Designing a minibinder against a nuclear transport factor 2 family protein

How can one small protein match a surface where charged and nonpolar groups lie side by side? Charges are costly to strip of water unless they find partners, whereas nonpolar groups gain from being covered. The site studied here, on a nuclear transport factor 2 family protein from Betaproteobacteria, presented both kinds across a helical stretch, several strands and their neighboring loops.

Target sequence: MPSPEQVVQAQLDAYNARDLDALLACYAADACMYAYPATLVAQGHAAIRERMRLRFAEPDLHAELRRRVVLGEVVIDDEIVTRNFPEGRGTQAMTMIYRVADGRIIDASVIAGTPVLDER

Starting binder sequence: MIEEVIYGYFSKLPSEEKEVLRELLEKLDRIERGDGSSSEELEAAKQAIKSQVVEFIQERGIDRDPDEVFERVLEFIRKRR

Here is the predicted structure of the unmutated complex.
Amino acid sequence: MPSPEQVVQAQLDAYNARDLDALLACYAADACMYAYPATLVAQGHAAIRERMRLRFAEPDLHAELRRRVVLGEVVIDDEIVTRNFPEGRGTQAMTMIYRVADGRIIDASVIAGTPVLDER
Amino acid sequence: MIEEVIYGYFSKLPSEEKEVLRELLEKLDRIERGDGSSSEELEAAKQAIKSQVVEFIQERGIDRDPDEVFERVLEFIRKRR
């Protein structure tokens, strides 16, 4: 059974590869995603898939891991994510808080920073 | 109105993302007309659209209830059909 860190790393790799099936394999069947602190934005594989289909449609999408903290079942990733916003391409700081049980992510919470647009 | 601003934002998304959003909105519309779908499909489509609304609000520091804003956006879209 993979460690919490190994599961979260596999999720990040799948995200950057835009591999929906590999990404969903990292999540428990009834896993919940939240906008911090407690706004539910996706529950279960069907909702997570549709959320990720939207995100993976961004042509320059890439999450760069800056720092990881592992505290037992909890993994916290500080990332800089390249995004395609309507205003243009830019970057966004994101802190991801994952809770892992039985080798699967059961909760993911996102703290999103203010986007910074690339210069033209 | 906030729902109009968000709708305008959605219309300016990159082409591929805009197409996925269009598919989700069409799926939601079919379900609301009773064309036979699972509650899972309905909830998945609604949550995907909601996540876009929540991201918009939070990324811009807008101090509004995300669930309230989401319902306003859905109602605005329905009126434009």

All structures and effects on binding were computed rather than measured. Each design was made from the best design so far and compared with it.

Design 1. Aspartate in place of both Glu17 and Glu23, in the binder's second helix, rendered it far less sticky toward the target in the prediction. Glu17 had rested against the target's like-charged Glu58, and Glu23 had formed a salt bridge with target Arg53. Aspartate keeps the charge but shortens the reach. No reliable complex was obtained, so neither change could be singled out, and both were dropped.

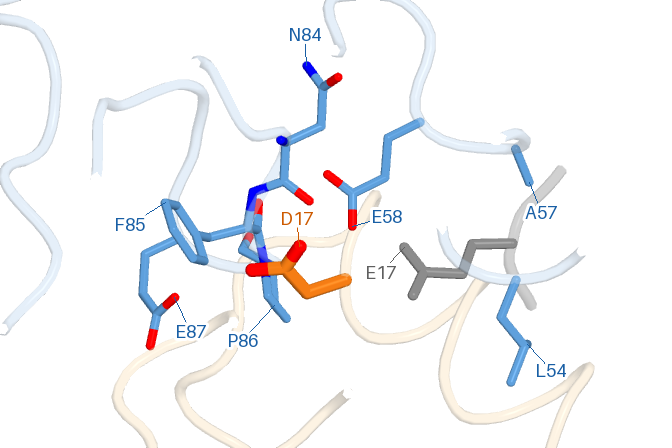
Aspartate in place of Glu17, overlaid on the earlier pose near target Leu54, Ala57 and Glu58, with the old side chain gray, the new one orange and target residues blue. The close-ups each come from a single predicted structure, whose polar contacts are dashed; the text counts only contacts that most of the models share.

Design 2. Consider glycine in place of Ala44 and glutamate in place of Arg60, both in the third helix. The pair hurt predicted binding and was discarded. Ala44 had touched target Ala46 and Ala47, while Arg60 had paired with target Glu87. Glycine may have loosened the helix, and the reversed charge may have repelled Glu87, but the binder's placement was too uncertain to tell.

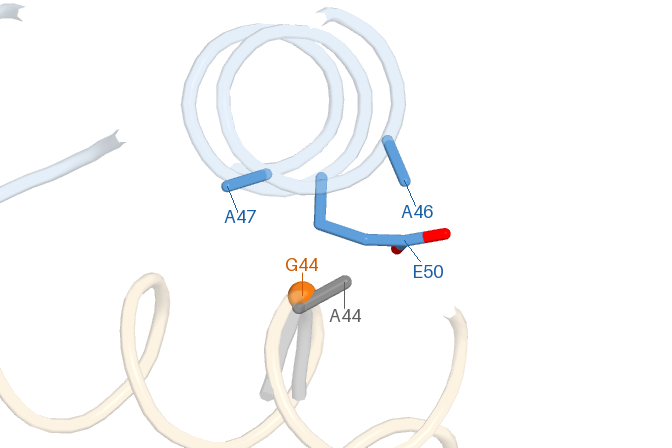
Glycine in place of Ala44, with target Ala46, Ala47 and Glu50.

Design 3. The variant with lysine in place of Glu16 and leucine in place of Glu32 was predicted to bind far less strongly. Of these second-helix residues, Glu16 had lain against target Ala57, and Glu32 had made no consistent contact. Without a dependable pose, the loss went unexplained, and neither change was kept.

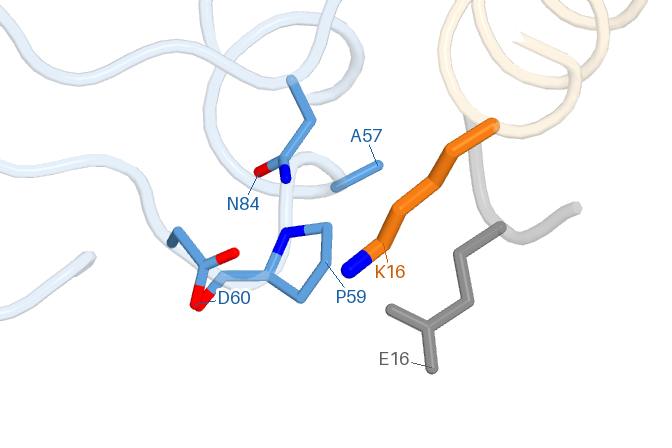
Lysine in place of Glu16, overlaid on the earlier pose near target Ala57, Pro59 and Asp60.

Design 4. With tryptophan in place of Lys12 and glutamate in place of Val20, the modelled target was engaged far worse. Lys12, in the first helix, had only grazed target Pro86, but Val20, in the second, had nestled against target Arg53 and Leu54. Burying a charge there may have been costly, though no trustworthy pose emerged. The starting design remained the best so far.

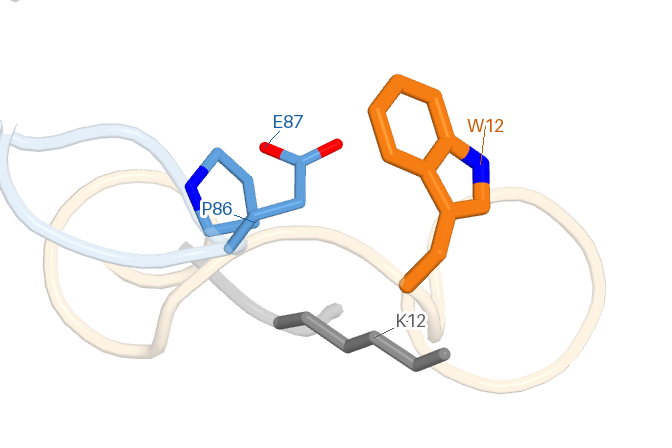
Tryptophan in place of Lys12, overlaid on the earlier pose near target Pro86 and Glu87.

Design 5. For the variant with phenylalanine in place of Gln47, the predicted strength of binding grew. This third-helix glutamine had touched target Ala42 and Ala47 and hydrogen-bonded to the backbone of Gln43. The ring gave up that bond but spread over target Leu40, Val41, Ala42, Gln43 and Ala47. Covering more of this largely nonpolar patch probably repaid the loss, and the change was carried forward.

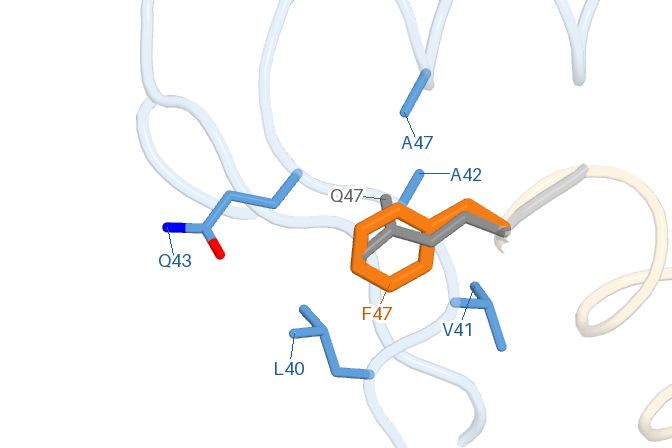
Phenylalanine in place of Gln47, with target Leu40 through Gln43 and Ala47.

Design 6. Leucine in place of Gln52, in the third helix, made the modelled binder stickier and was kept. Both side chains lay against target Leu54, which binder Glu17 now reached as well. Leucine probably suited this hydrocarbon neighbor better because it has no amide to pull out of water.

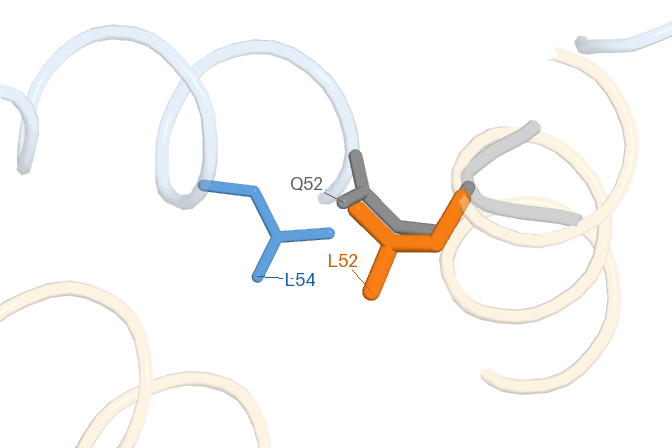
Leucine in place of Gln52, with target Leu54.

Design 7. Next came histidine in place of Glu23, in the second helix. It hurt predicted binding greatly and was rejected. The salt bridge to target Arg53 disappeared, and histidine found no lasting partner. Being shorter and mostly neutral, it was presumably a poor substitute for a carboxylate facing arginine.

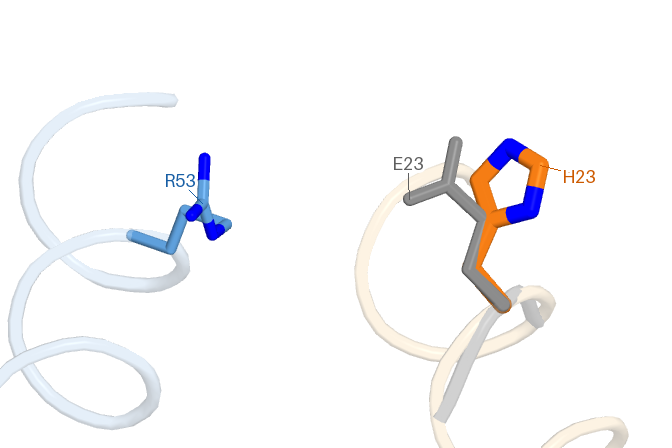
Histidine in place of Glu23, with target Arg53.

Design 8. The variant with leucine in place of Glu17 and proline in place of Ser51 was expected to bind much less strongly, and was set aside. Leu17 touched target Ala57 and Glu58 instead of Leu54, while Pro51 kept the contact with target Arg51 and added Val41. However, binder Ala44 and Phe47 each lost some packing, and binder Glu59 lost its salt bridge to target Arg83. Proline cannot donate a backbone hydrogen bond and may have distorted the third helix, though its effect was not isolated.

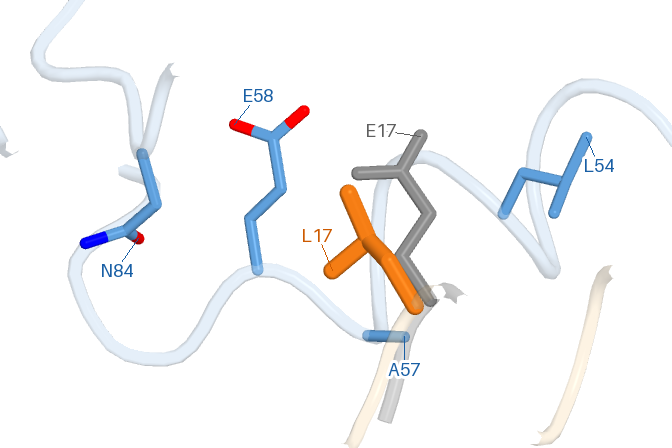
Leucine in place of Glu17, with target Leu54, Ala57, Glu58 and Asn84.

Design 9. With arginine in place of Phe47, the target was predicted to be engaged worse than by the best design so far. Arginine touched target Leu40 and bonded to its backbone but abandoned the rest of the ring's patch, and binder Lys50 lost its own bond to that backbone. A flexible, charged chain apparently covered this surface less well, so Phe47 stayed.

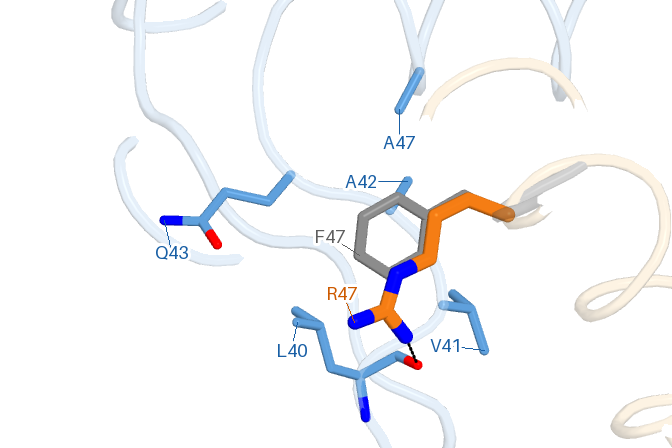
Arginine in place of Phe47, with target Leu40 through Gln43 and Ala47.

Design 10. For serine in place of Glu40, in the third helix, the computed strength of binding shrank. Glutamate had rested on target Ala46, which serine scarcely reached. That small difference was not a clear explanation, and serine's weaker preference for helices may have mattered. Glu40 was retained.

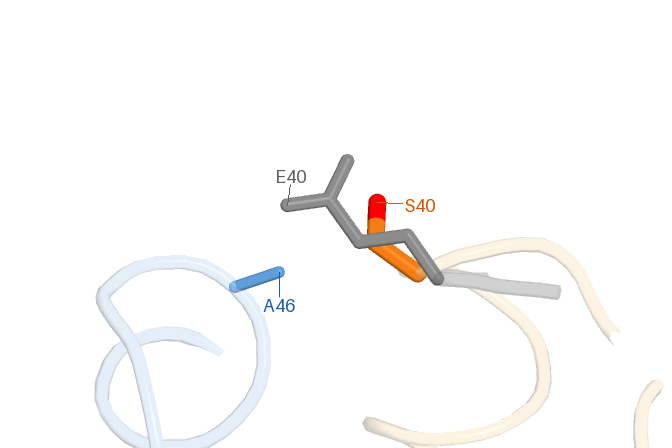
Serine in place of Glu40, with target Ala46.

Design 11. Isoleucine in place of Glu16, together with serine in place of Glu40, left the modelled binder far less sticky. Ile16 preserved the contact with target Ala57, Ser40 again only brushed target Ala46, and binder Pro14 parted from target Asn84. Serine alone had cost less, suggesting that isoleucine added to the harm. Neither was kept.

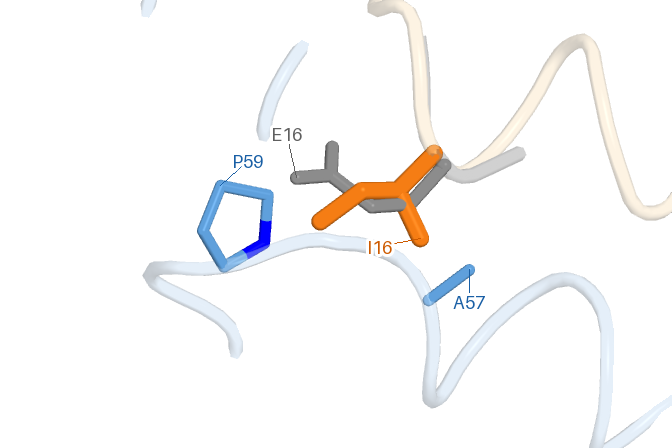
Isoleucine in place of Glu16, with target Ala57 and Pro59.

Design 12. Take phenylalanine in place of Lys50 and tyrosine in place of Glu59, both in the third helix. Together they helped predicted binding and were carried forward. Phe50 traded a hydrogen bond to the backbone of target Leu40 for packing against Thr39 and Val41. Tyr59 replaced the salt bridge to target Arg83 with a hydrogen bond, still bonded to Gln92 and touched Pro115, and added packing against Phe85, Gln92 and Ala112. A ring with a polar tip plausibly suited that mixed surface, but the credit could not be divided between the changes.

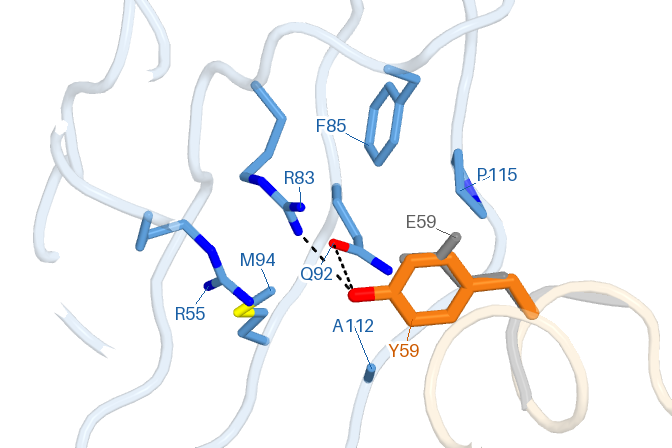
Tyrosine in place of Glu59, with target Arg83, Phe85, Gln92, Ala112 and Pro115.

Design 13. The variant with threonine in place of Leu13 and asparagine in place of Pro14 was predicted to bind far more weakly, and was dropped. In this loop between the first two helices, Thr13 still met target Pro86, but Asn14 lost proline's close fit against target Pro59 and Asn84. Binder Glu17 and Val54 lost contacts too, so the original pair may have held the loop in a shape that seated the helices.

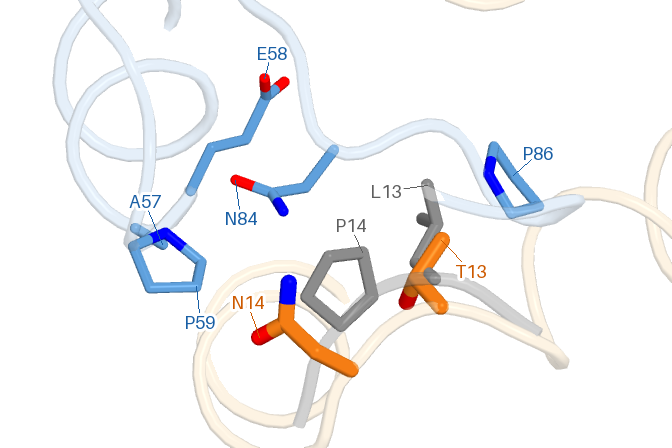
Threonine in place of Leu13 and asparagine in place of Pro14, with target Pro59, Asn84 and Pro86.

Design 14. With serine in place of Leu21 and arginine in place of Leu24, in the second helix, modelled engagement was far worse. Arg24 still touched target Leu54 and turned simple contact with Glu50 into a salt bridge and a backbone hydrogen bond. Yet binder Lys12, Pro14 and Glu16 all lost contacts. Position 21 only skimmed target Leu54 before and after, so leucine there may have supported the binder's own fold. Both changes were discarded.

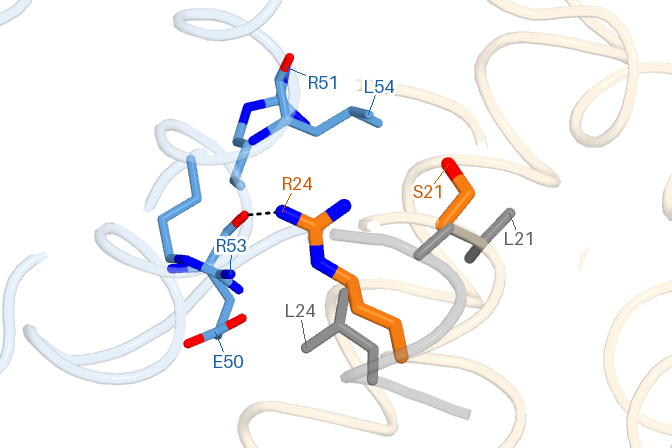
Serine in place of Leu21 and arginine in place of Leu24, with target Glu50, Arg53 and Leu54.

Design 15. For glutamine in place of Leu24 with isoleucine in place of Ala45, predicted binding strengthened, and both were kept. Gln24 retained leucine's contact with target Leu54 and hydrogen-bonded to both the side chain and backbone of Glu50. Ile45, in the third helix, just reached that glutamate, whereas alanine had lacked a steady partner. Binder Lys27 lost its salt bridge to target Glu50, and binder Tyr59 left target Ala112. The new bonds may have outweighed these losses, though glutamine was not tested alone.

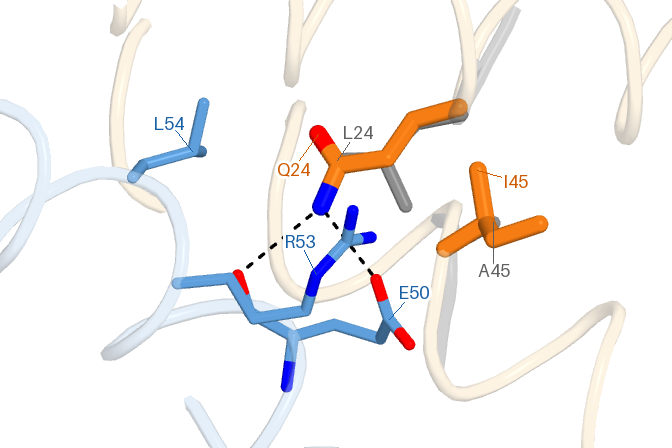
Glutamine in place of Leu24 and isoleucine in place of Ala45, with target Glu50, Arg53 and Leu54.

Design 16. Valine in place of Glu40 left the modelled binder about as sticky as before and was not adopted. Like serine, valine hardly reached target Ala46, yet it carried no evident penalty. Loss of that contact therefore seemed insufficient to explain the serine result.

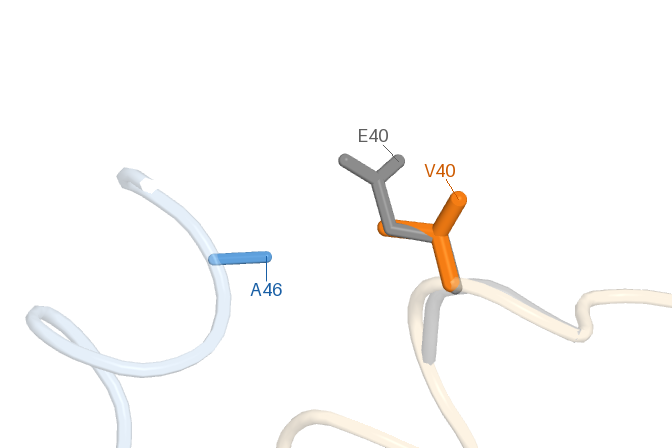
Valine in place of Glu40, with target Ala46.

Design 17. Now consider aspartate in place of Glu23 and arginine in place of Lys27. They made little difference to predicted binding and were not kept. Asp23 maintained the salt bridge to target Arg53, so the shorter acid could reach in this setting. Unlike the lysine, Arg27 paired with target Glu50, but it also approached the like-charged Arg53. Attraction and repulsion may have cancelled.

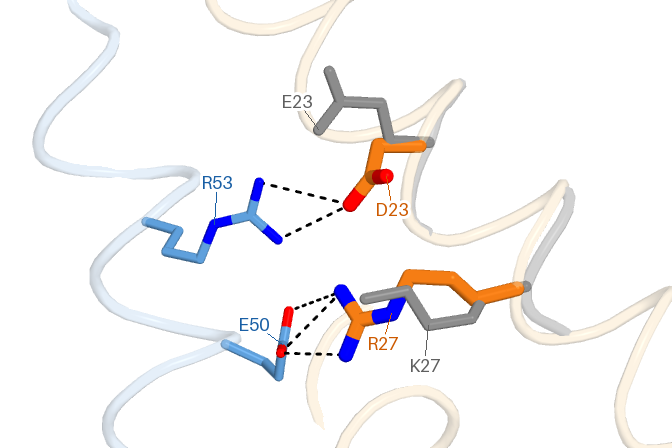
Aspartate in place of Glu23 and arginine in place of Lys27, with target Glu50 and Arg53.

Design 18. The variant with valine in place of Glu17 was expected to bind about as strongly as the best design so far. Valine removed a negative charge beside target Glu58 and lay against that residue and Ala57, but lost touch with target Leu54. The trade appeared even, and Glu17 stayed.

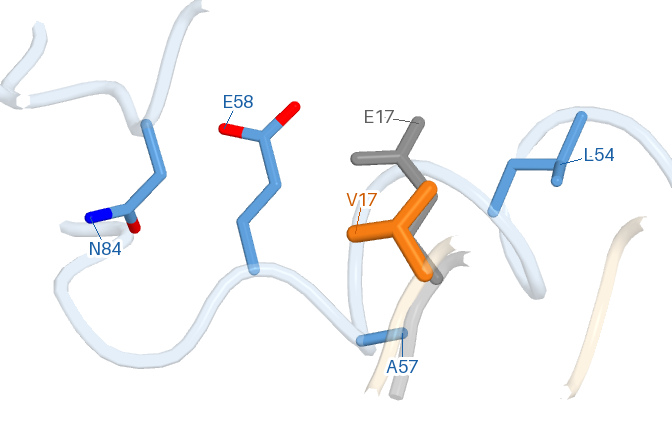
Valine in place of Glu17, with target Leu54, Ala57, Glu58 and Asn84.

Design 19. With alanine in place of Val5, the modelled target was engaged about as well as before. Neither side chain at this first-helix position made a persistent contact with the target, which fitted the outcome. The change was not retained.

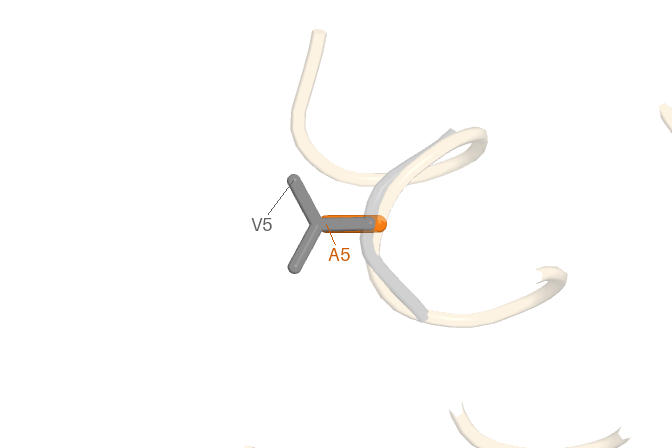
Alanine in place of Val5, with no target residue near enough to draw.

The best design overall was design 15, whose predicted binding far surpassed that of the starting design and whose interface was modelled with confidence. It carried glutamine in place of Leu24, isoleucine in place of Ala45, phenylalanine in place of both Gln47 and Lys50, leucine in place of Gln52, and tyrosine in place of Glu59.

Final binder sequence: MIEEVIYGYFSKLPSEEKEVLREQLEKLDRIERGDGSSSEELEAIKFAIFSLVVEFIQYRGIDRDPDEVFERVLEFIRKRR

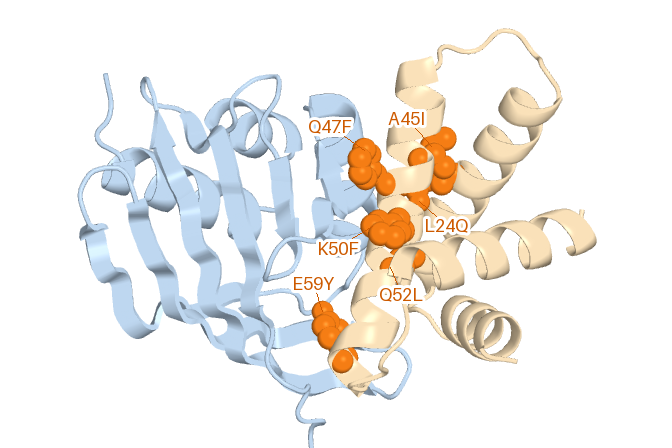
The final complex, with the target pale blue, the binder pale orange and side chains that differ from the start as orange spheres.

The predictions favored nonpolar coverage from the binder's third helix. The clearest evidence, from single changes, was for phenylalanine at position 47 over the target's Leu40 to Gln43 strand and leucine at 52 against target Leu54. Aromatic rings at binder positions 50 and 59 were favored as a pair, one covering target Thr39 and Val41, the other also offering hydrogen bonds to target Arg83 and Gln92.

Along the binder's second helix, the predictions favored an acid at 23 facing target Arg53 and, in company with Ile45, a glutamine at 24 bonding to target Glu50. Paired changes gave less direct support for preserving binder Leu13 and Pro14 in the loop, Glu16, the nonpolar Val20 and Leu21, and Arg60 opposite target Glu87.

The single changes to avoid in the binder were histidine at 23, serine at 40 and arginine at 47, and designs that put glycine or proline into the third helix also fared worse. A new salt bridge did not guarantee a gain. The predictions favored side chains that matched their own patch of the target while leaving most neighboring contacts in place.